Replacements in a nanobody designed against a viral NET domain protein

The target was a NET domain-containing protein from a viral metagenome, with this sequence, possibly a single domain: MDTQTKNPLTEEETPRPPPPPPPPIDVNKLIKKLEKEGMEKTALLNSKEIDDPNIMIHELTKIMTDGDKEFKEKTGRNMTYAEMRAAYG

The starting nanobody, numbered sequentially along its chain, was: DVQLQESGGGLVQAGGSLRLSCAASGSVSSLEFMGWWRQAPGKEREFVARITKKGDTGLADSVKGRFTISIDSAENTLALQMNRLKPEDTAVYYCFAYRGRMYWGQGTQVTVSS

The predicted pose of the binder on its target:
């Protein structure tokens, strides 16, 4: 008889209500966050004095594609062109 | 501050060719690298090609052998020669450049009909 859980009766006894719908995302705050993070990462790349342009292009591309992915995950859609310009120049 | 303006987009039949140009407000020789991205309806942005200050080029696998990227220093422009176009190449094409930060153009529409 090994069905014993370590805390079976403390946190799992209450029926869990369905979660409320998530609040609307504040797109403007998300864009400003992405802009700030991108500028910080770009400044860090510039400070490293990287001589290989392939590394620079790869890292700059990654900053943008990671931001695109986060935006899509949080909003359910792709950035508009205007939003992309606001975030990445 | 660098301003970029694309031109040369349009409607072309599959198998055809099109040449995009990107004019820069400053000297292209001062830019670390330039290139092209594209975005098709309903898809994420996709890297197309880039060229460095030293002339080293890189192209996405989907366009290798069909597209050529170059800089015309006399005209102060970046060019993208697109040959053997396919409907899948339909997108808005964006010029970009890097000098301490990224700069982007307004985009030019390329439509390839089957």
């Amino acid at each position: 008889m090994d069905t014993q859980t370590k805390n079976p009766l403390t946190e799992e006894e209450t029926p869990r209500p369905p979660p409320p719908p998530p609040p609307p995302i504040d797109v403007n705050k998300l864009i400003k966050k992405l802009e700030k993070e991108g500028m910080e990462k770009t400044a860090l790349l510039n400070s490293k004095e990287i001589d290989d342009p392939n590394i620079m292009i790869h890292e700059l591309t990654k900053i943008m594609t990671d931001g695109d992915k986060e935006f899509k995950e949080k909003t359910g859609r792709n950035m508009t062109y205007a939003e992309m310009r606001a975030a990445y120049g | 501050d660098v301003q970029l303006q694309e031109s040369g987009g349009g409607l072309v039949q599959a198998g055809g060719s099109l040449r995009l140009s990107c004019a820069a407000s400053g000297s292209v020789s001062s830019l670390e690298f330039m290139g092209w991205w594209r975005q098709a309806p309903g898809k994420e942005r996709e890297f197309v090609a880039r060229i460095t200050k030293k002339g080293d080029t890189g192209l996405a696998d989907s366009v290798k052998g069909r597209f050529t990227i170059s800089i015309d220093s006399a005209e102060n422009t970046l060019a993208l020669q697109m040959n053997r176009l396919k409907p899948e190449d339909t997108a808005v094409y964006y010029c970009f450049a890097y000098r301490g930060r990224m700069y982007w153009g307004q985009g030019t529409q390329v439509t390839v009909s089957s």

Every structure and binding effect described here was computed rather than measured.

The first mutant combined Phe33Tyr and Tyr98Ser in the binder. Phe33, in the CDR1 loop, had rested against target Ile57 and Leu60, while Tyr98, in CDR3, had hydrogen-bonded to target Asn46 and covered Met56 and Leu60. Predicted affinity fell below that of the starting design, which was kept. No reliable bound structure emerged. Serine may have been too small to cover that nonpolar patch.

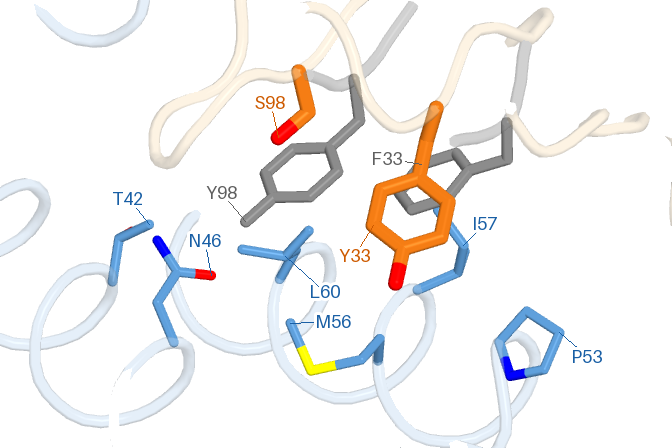
Phe33Tyr and Tyr98Ser near Asn46, Met56, Ile57 and Leu60, with old side chains gray, new ones orange and target residues blue. In every panel, a dashed line is a polar contact in that particular model; the description keeps to bonds found in a majority of the models.

The next mutant paired Arg50Asp and Asp56Asn, both in CDR2. Arg50 had hydrogen-bonded to target Asn54 and lain along Ile57, while the binder's Asp56 had only grazed Asn54. The pair was predicted to bind much less tightly and was discarded. The complex could not be modelled with confidence. Aspartate probably lacked the reach to replace arginine against Ile57.

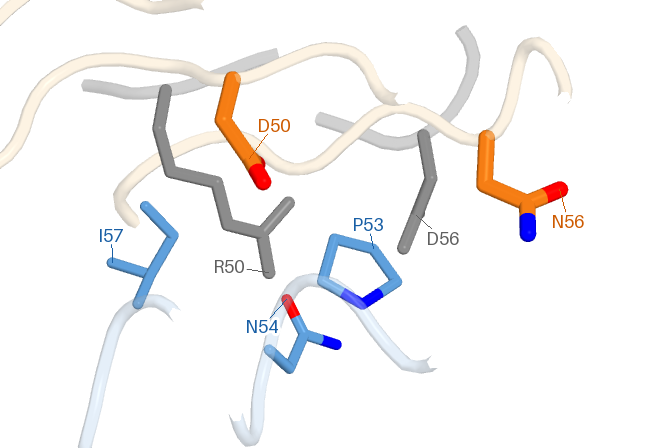
Arg50Asp and Asp56Asn near target Pro53, Asn54 and Ile57.

Phe33Tyr was then combined with Arg101Ala in CDR3. Phe33 had contacted target Ile57 and Leu60, and Arg101 had brushed Gly89. Together they neither helped nor hurt predicted binding appreciably, so the starting design stayed. Tyr33 shifted to target Pro53 and Met56, and the binder's Met102 gained contact with Leu60 and Met64. Tyrosine thus seemed tolerable at 33, pointing to Tyr98Ser as the earlier problem.

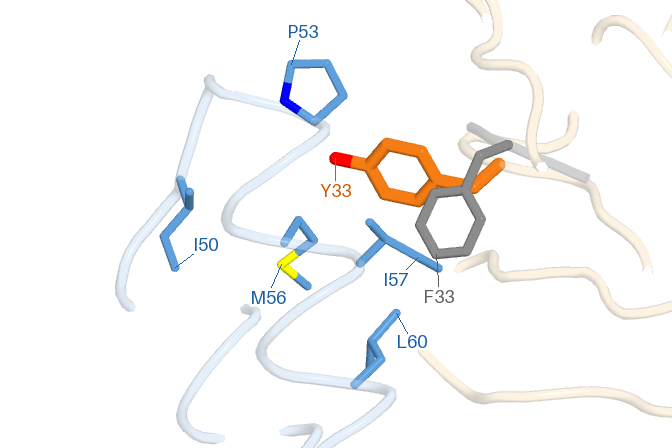
Phe33Tyr near target Pro53, Met56, Ile57 and Leu60.

Phe33Leu alone exchanged the ring beside target Ile57 and Leu60 for a branched aliphatic chain. The model suggested enhanced recognition of the target, and this became the best design so far. Leu33 retained only Ile57, but the binder's Phe47 now reached Ile57, Arg50 reached Pro53 and Phe96 reached Leu60. A somewhat smaller hydrophobic residue apparently let its neighbors settle against the target helix.

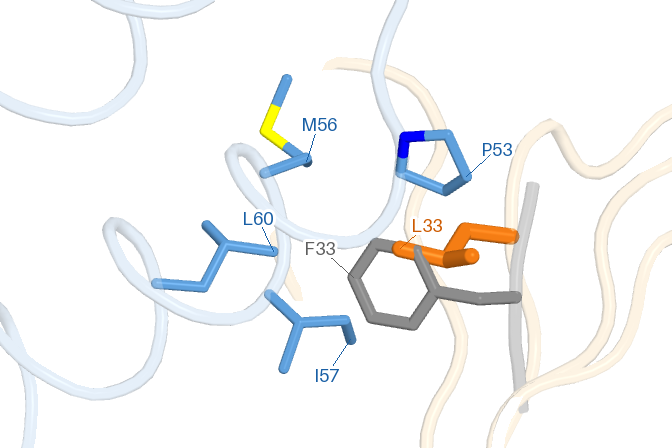
Phe33Leu near target Pro53, Met56, Ile57 and Leu60.

Val28Ile and Leu33Ala followed, both in CDR1. Val28 had made no lasting target contact, whereas Leu33 had touched target Ile57. Predicted affinity dropped sharply, and both were set aside. The model found no dependable binding position. Alanine may have left a gap beside Ile57, although Val28Ile could also have contributed.

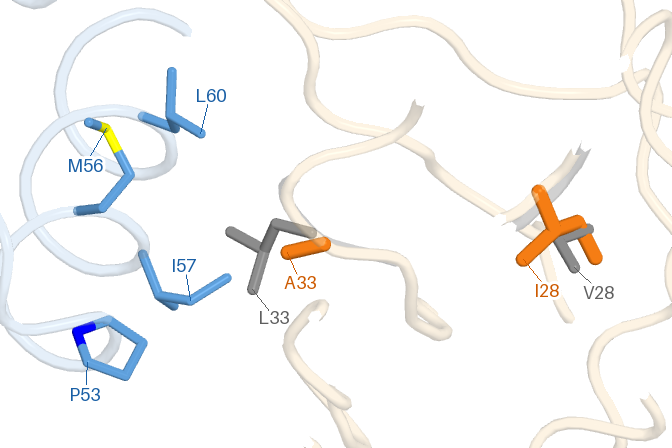
Leu33Ala and Val28Ile, laid onto the earlier design's pose, with target Pro53, Met56, Ile57 and Leu60.

Another mutant joined Leu33Phe to Met102Ile in CDR3. Leu33 had met target Ile57, and Met102 had lain against Leu60 and Met64. This was expected to bind less tightly than the best design so far and was dropped. Phe33 spread over target Met56, Ile57 and Leu60, but the binder's Phe96 lost Leu60, and Ile102 only skimmed the surface. Reversing the earlier gain and shortening residue 102 could each have mattered.

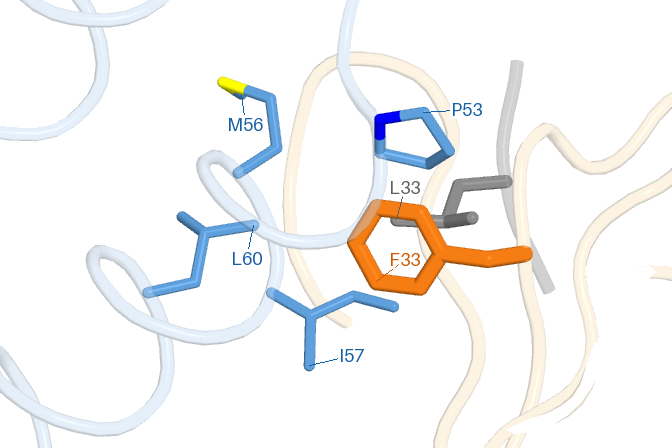
Leu33Phe near target Pro53, Met56, Ile57 and Leu60.

Thr52Ser in CDR2 came with Arg101Ile. Thr52 had rested on target Pro53, and Arg101 had lightly touched Thr42 and Gly89. The pair made little difference to computed binding and was not kept. Ser52 still met Pro53, and Ile101 stayed peripheral. The binder's Phe96 moved from Leu60 to Ile57, which Leu33 left, and Gly105 gained a backbone hydrogen bond to target Arg85. These shifts may have balanced out.

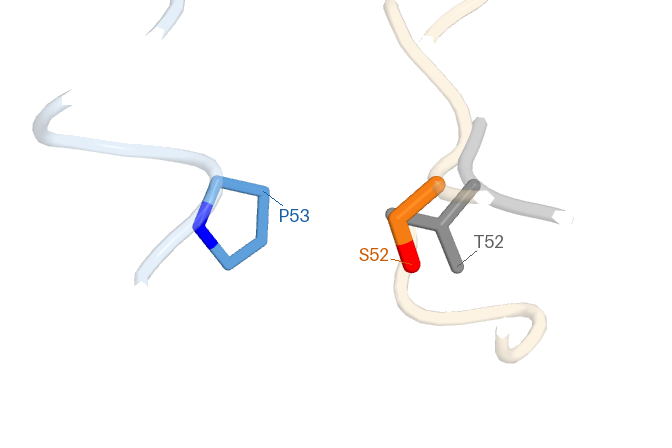
Thr52Ser beside target Pro53.

Leu33Phe returned with Met102Val, again replacing the residues that had touched target Ile57 (Leu33) and Leu60 and Met64 (Met102). The model suggested poorer recognition, so neither was adopted. Val102 kept Leu60 but lost Met64, and the contacts that Phe47, Arg50 and Phe96 had gained with leucine at 33 disappeared. A new backbone hydrogen bond from the binder's Lys43 to target Asn78 apparently did not compensate.

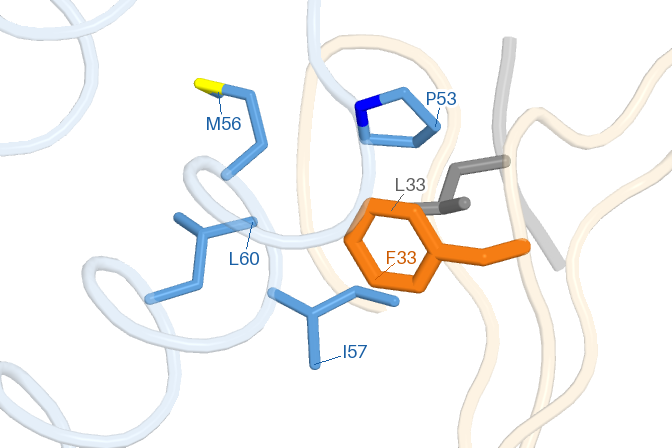
Leu33Phe with target Pro53, Met56, Ile57 and Leu60.

Arg50Lys and Tyr98Leu were introduced together. Arg50 had contacted target Pro53, Asn54 and Ile57, while Tyr98 had covered Thr42, Met56 and Leu60 and hydrogen-bonded to Asn46. Predicted affinity was greatly diminished, and the mutant was abandoned. Its placement on the target was uncertain. Lysine preserved the charge and leucine the hydrophobicity, but both removed a flat group, so shape may have mattered at either site.

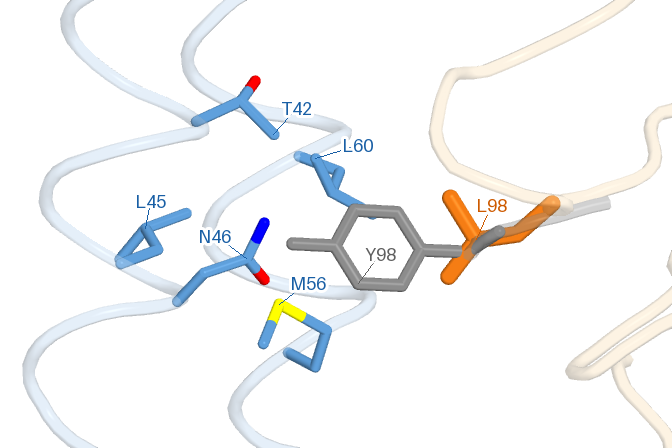
Tyr98Leu near target Thr42, Asn46, Met56 and Leu60.

Tyr98Phe and Met102Pro came next. Tyr98 had bonded to target Asn46 and covered Thr42, Met56 and Leu60, while Met102 had reached Leu60 and Met64. The binder was predicted to hold the target less tightly, and both were discarded. Phe98 kept the packing without the hydrogen bond, whereas Pro102 lost both of methionine's partners. Proline, short and restrictive to the backbone, was the likelier cause.

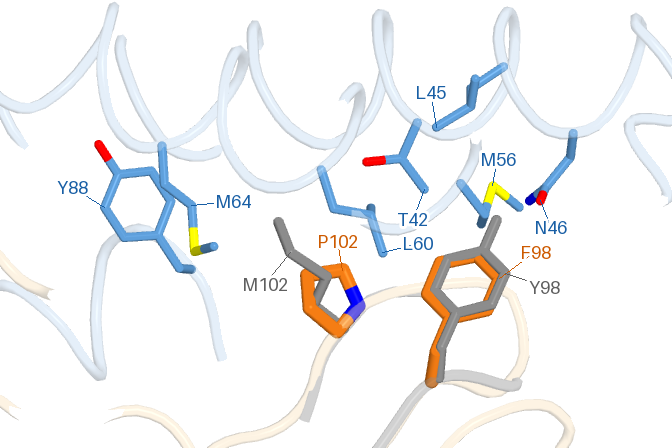
Tyr98Phe and Met102Pro near target Thr42, Asn46, Met56, Leu60 and Met64.

Gly100Tyr and Met102His both altered CDR3. The backbone of Gly100 had hydrogen-bonded to target Asn46, and Met102 had contacted Leu60 and Met64. The pair badly hurt predicted binding and was rejected. No trustworthy complex was obtained. Polar histidine may have suited its nonpolar surroundings poorly, or a bulky ring at 100 may have disturbed the loop.

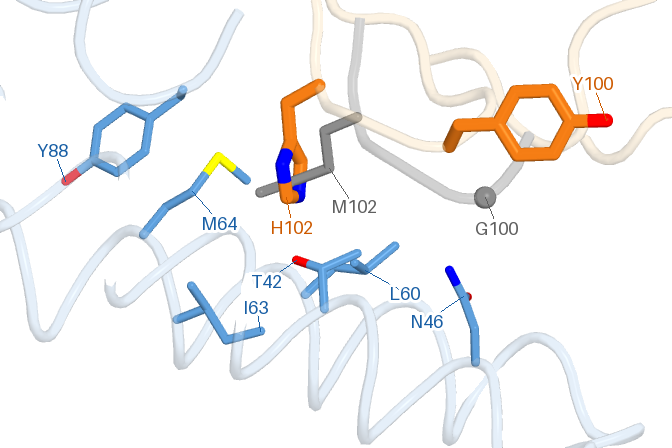
Met102His and Gly100Tyr near target Asn46, Leu60, Met64 and Tyr88.

Arg101Gln was paired with Met102Ala. Arg101 had just reached target Thr42 and Gly89, while Met102 had sat against Leu60 and Met64. The model suggested severely hindered recognition, and neither was retained. The bound arrangement was unresolved. Since position 101 had tolerated alanine and isoleucine, losing methionine's long side chain was the more plausible explanation.

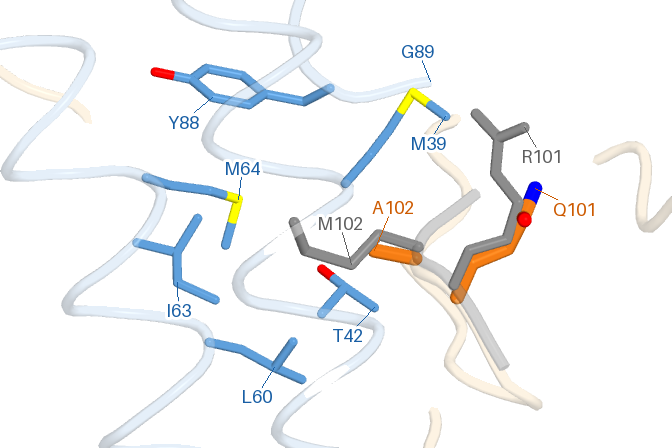
Met102Ala and Arg101Gln near target Thr42, Leu60, Met64 and Gly89.

Phe96Arg and Met102Val replaced CDR3 residues that had both touched target Leu60, with Met102 also touching Met64. Predicted affinity fell far below that of the best design so far, which stayed. The model could not place the binder reliably. Val102 had accompanied a milder loss before, so putting a charge against Leu60 probably added to the damage.

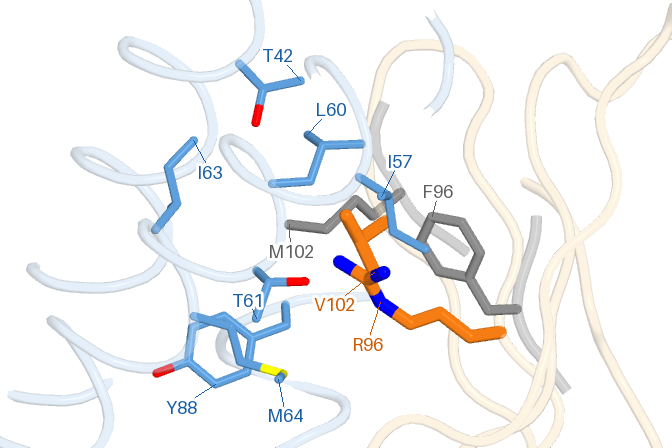
Met102Val and Phe96Arg near target Ile57, Leu60 and Met64.

Gly100Asp was combined with Tyr103Thr in CDR3. Gly100 had bonded through its backbone to target Asn46, and Tyr103 had grazed Gly89. The mutant was predicted to bind more tightly and became the best design so far. Asp100 kept the backbone bond, Thr103 remained marginal, and the binder's Met102 gained target Tyr88, although some framework contacts were lost. The contacts did not clearly explain the gain or assign it to either replacement.

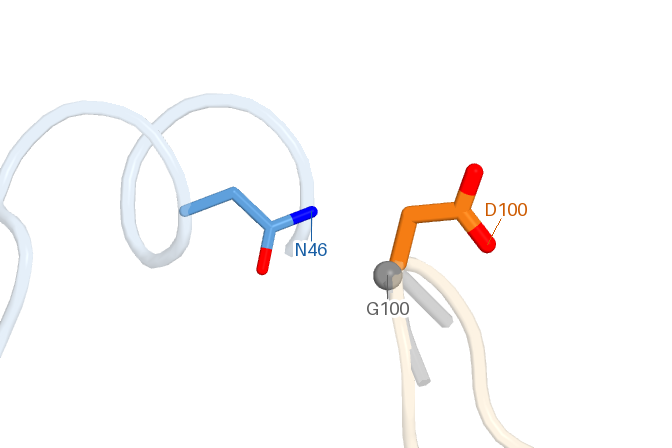
Gly100Asp beside target Asn46.

Leu33Asn alone put a polar amide where leucine had touched target Ile57. It greatly hurt computed binding, and leucine stayed. No convincing bound structure was found. Asparagine is close to leucine in size, so the loss suggested that this position needed hydrophobic character as well as a suitable volume.

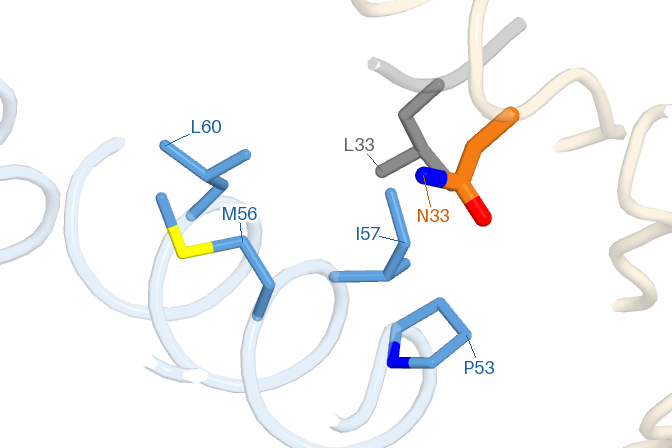
Leu33Asn near target Pro53, Met56, Ile57 and Leu60.

Arg50Tyr was tried with Tyr98Phe. Arg50 had lain on target Pro53 and Ile57 and hydrogen-bonded to Asn54, while Tyr98 had bonded to Asn46 and covered Met56 and Leu60. The model suggested better recognition, making this the best design so far. Tyr50 preserved arginine's contacts and also packed against Asn54, and Phe98 nestled among target Thr42, Asn46, Met56 and Leu60. Neither the charge at 50 nor the hydroxyl at 98 appeared essential, though the credit could not be divided.

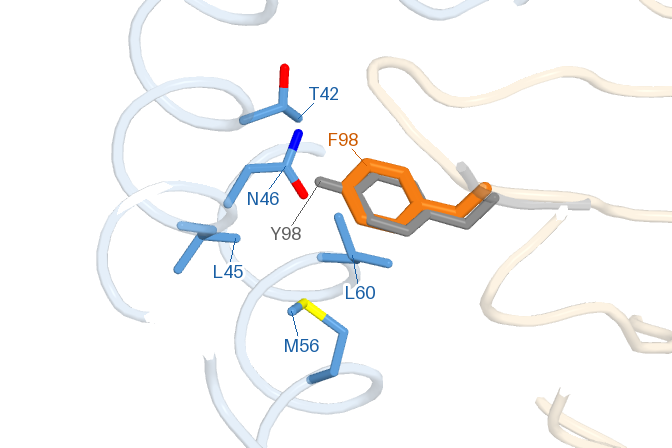
Tyr98Phe near target Thr42, Asn46, Met56 and Leu60.

Thr52Trp came with Arg99Lys in CDR3. Thr52 had touched target Pro53, and the backbone of Arg99 had hydrogen-bonded to Asn46. Predicted affinity improved, and this became the best design so far. Trp52 stretched across target Asp51, Asp52, Pro53 and Met56, while Lys99 made no stable contact. In the framework, Trp37 lost target Thr61 and Met64, and Arg45 lost its salt bridge to Asp68. The broad indole ring plausibly outweighed these losses, although it was not tested alone.

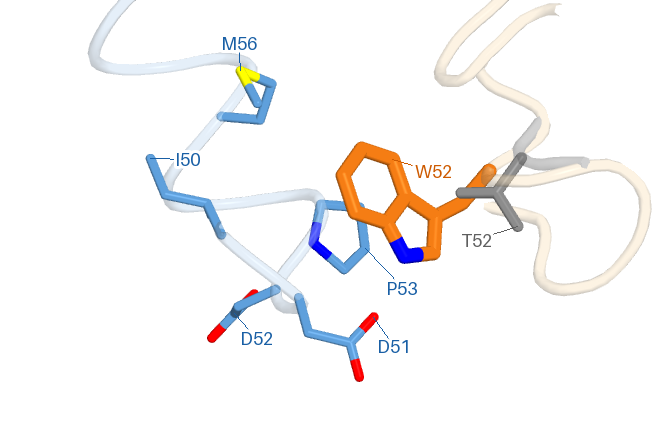
Thr52Trp near target Asp51, Asp52, Pro53 and Met56.

Leu33Val was paired with Lys53Gly in CDR2. Leu33 had contacted target Ile57, and the binder's Lys53 had brushed Ile50 and Asp51. Much weaker binding was predicted, and neither was kept. Val33 scarcely reached Ile57 and Leu60, Gly53 made no lasting contact, and Trp52 lost target Asp52, although Arg45 regained its salt bridge. Valine may have been too short, or glycine may have loosened the loop carrying Trp52.

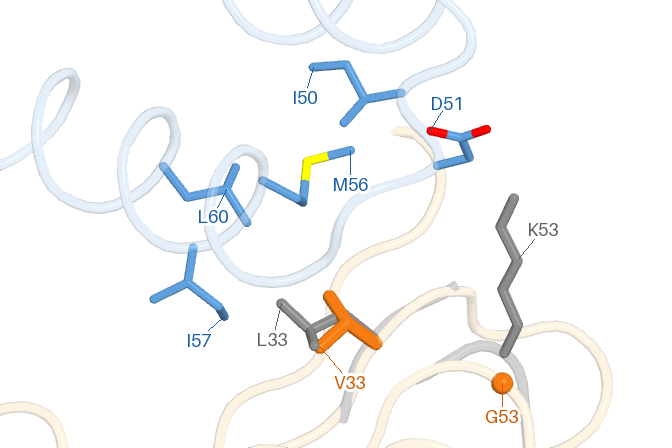
Leu33Val and Lys53Gly near target Ile50, Asp51, Ile57 and Leu60.

The best design overall carried Phe33Leu, Arg50Tyr, Thr52Trp, Tyr98Phe, Arg99Lys, Gly100Asp and Tyr103Thr. It had a confidently modelled interface and was predicted to bind far better than the start. Its sequence was: DVQLQESGGGLVQAGGSLRLSCAASGSVSSLELMGWWRQAPGKEREFVAYIWKKGDTGLADSVKGRFTISIDSAENTLALQMNRLKPEDTAVYYCFAFKDRMTWGQGTQVTVSS

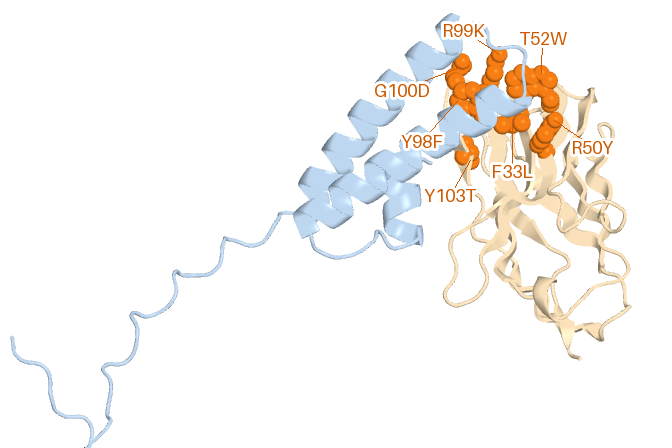
The whole final complex, with the target pale blue, the binder pale orange and the side chains that differ from the start as orange spheres.

Overall, the predictions favored close hydrophobic coverage of the target helix from Pro53 to Met64. In the binder, that meant leucine at 33 against Ile57, tyrosine at 50 over Pro53 and Ile57, and tryptophan at 52 extending to the Asp51 and Asp52 loop. It also meant phenylalanine at 96 against Leu60, an aromatic ring at 98 over Thr42, Met56 and Leu60, and a long, flexible methionine at 102 among Leu60, Met64 and Tyr88. At the edge, Asp100 hydrogen-bonded to target Thr42 and Asn46, while the unchanged Arg45, Tyr94, Trp104 and Gly105 held the target's C-terminal stretch from Tyr81 to Gly89. Position 101 seemed permissive.

The predictions disfavored small or strongly polar residues at 33, aspartate or lysine at 50, arginine at 96, loss of the ring at 98, and every substitute tried for Met102. Apart from Leu33Asn, these warnings came from paired replacements, so they remained inferences about which chemistry to avoid.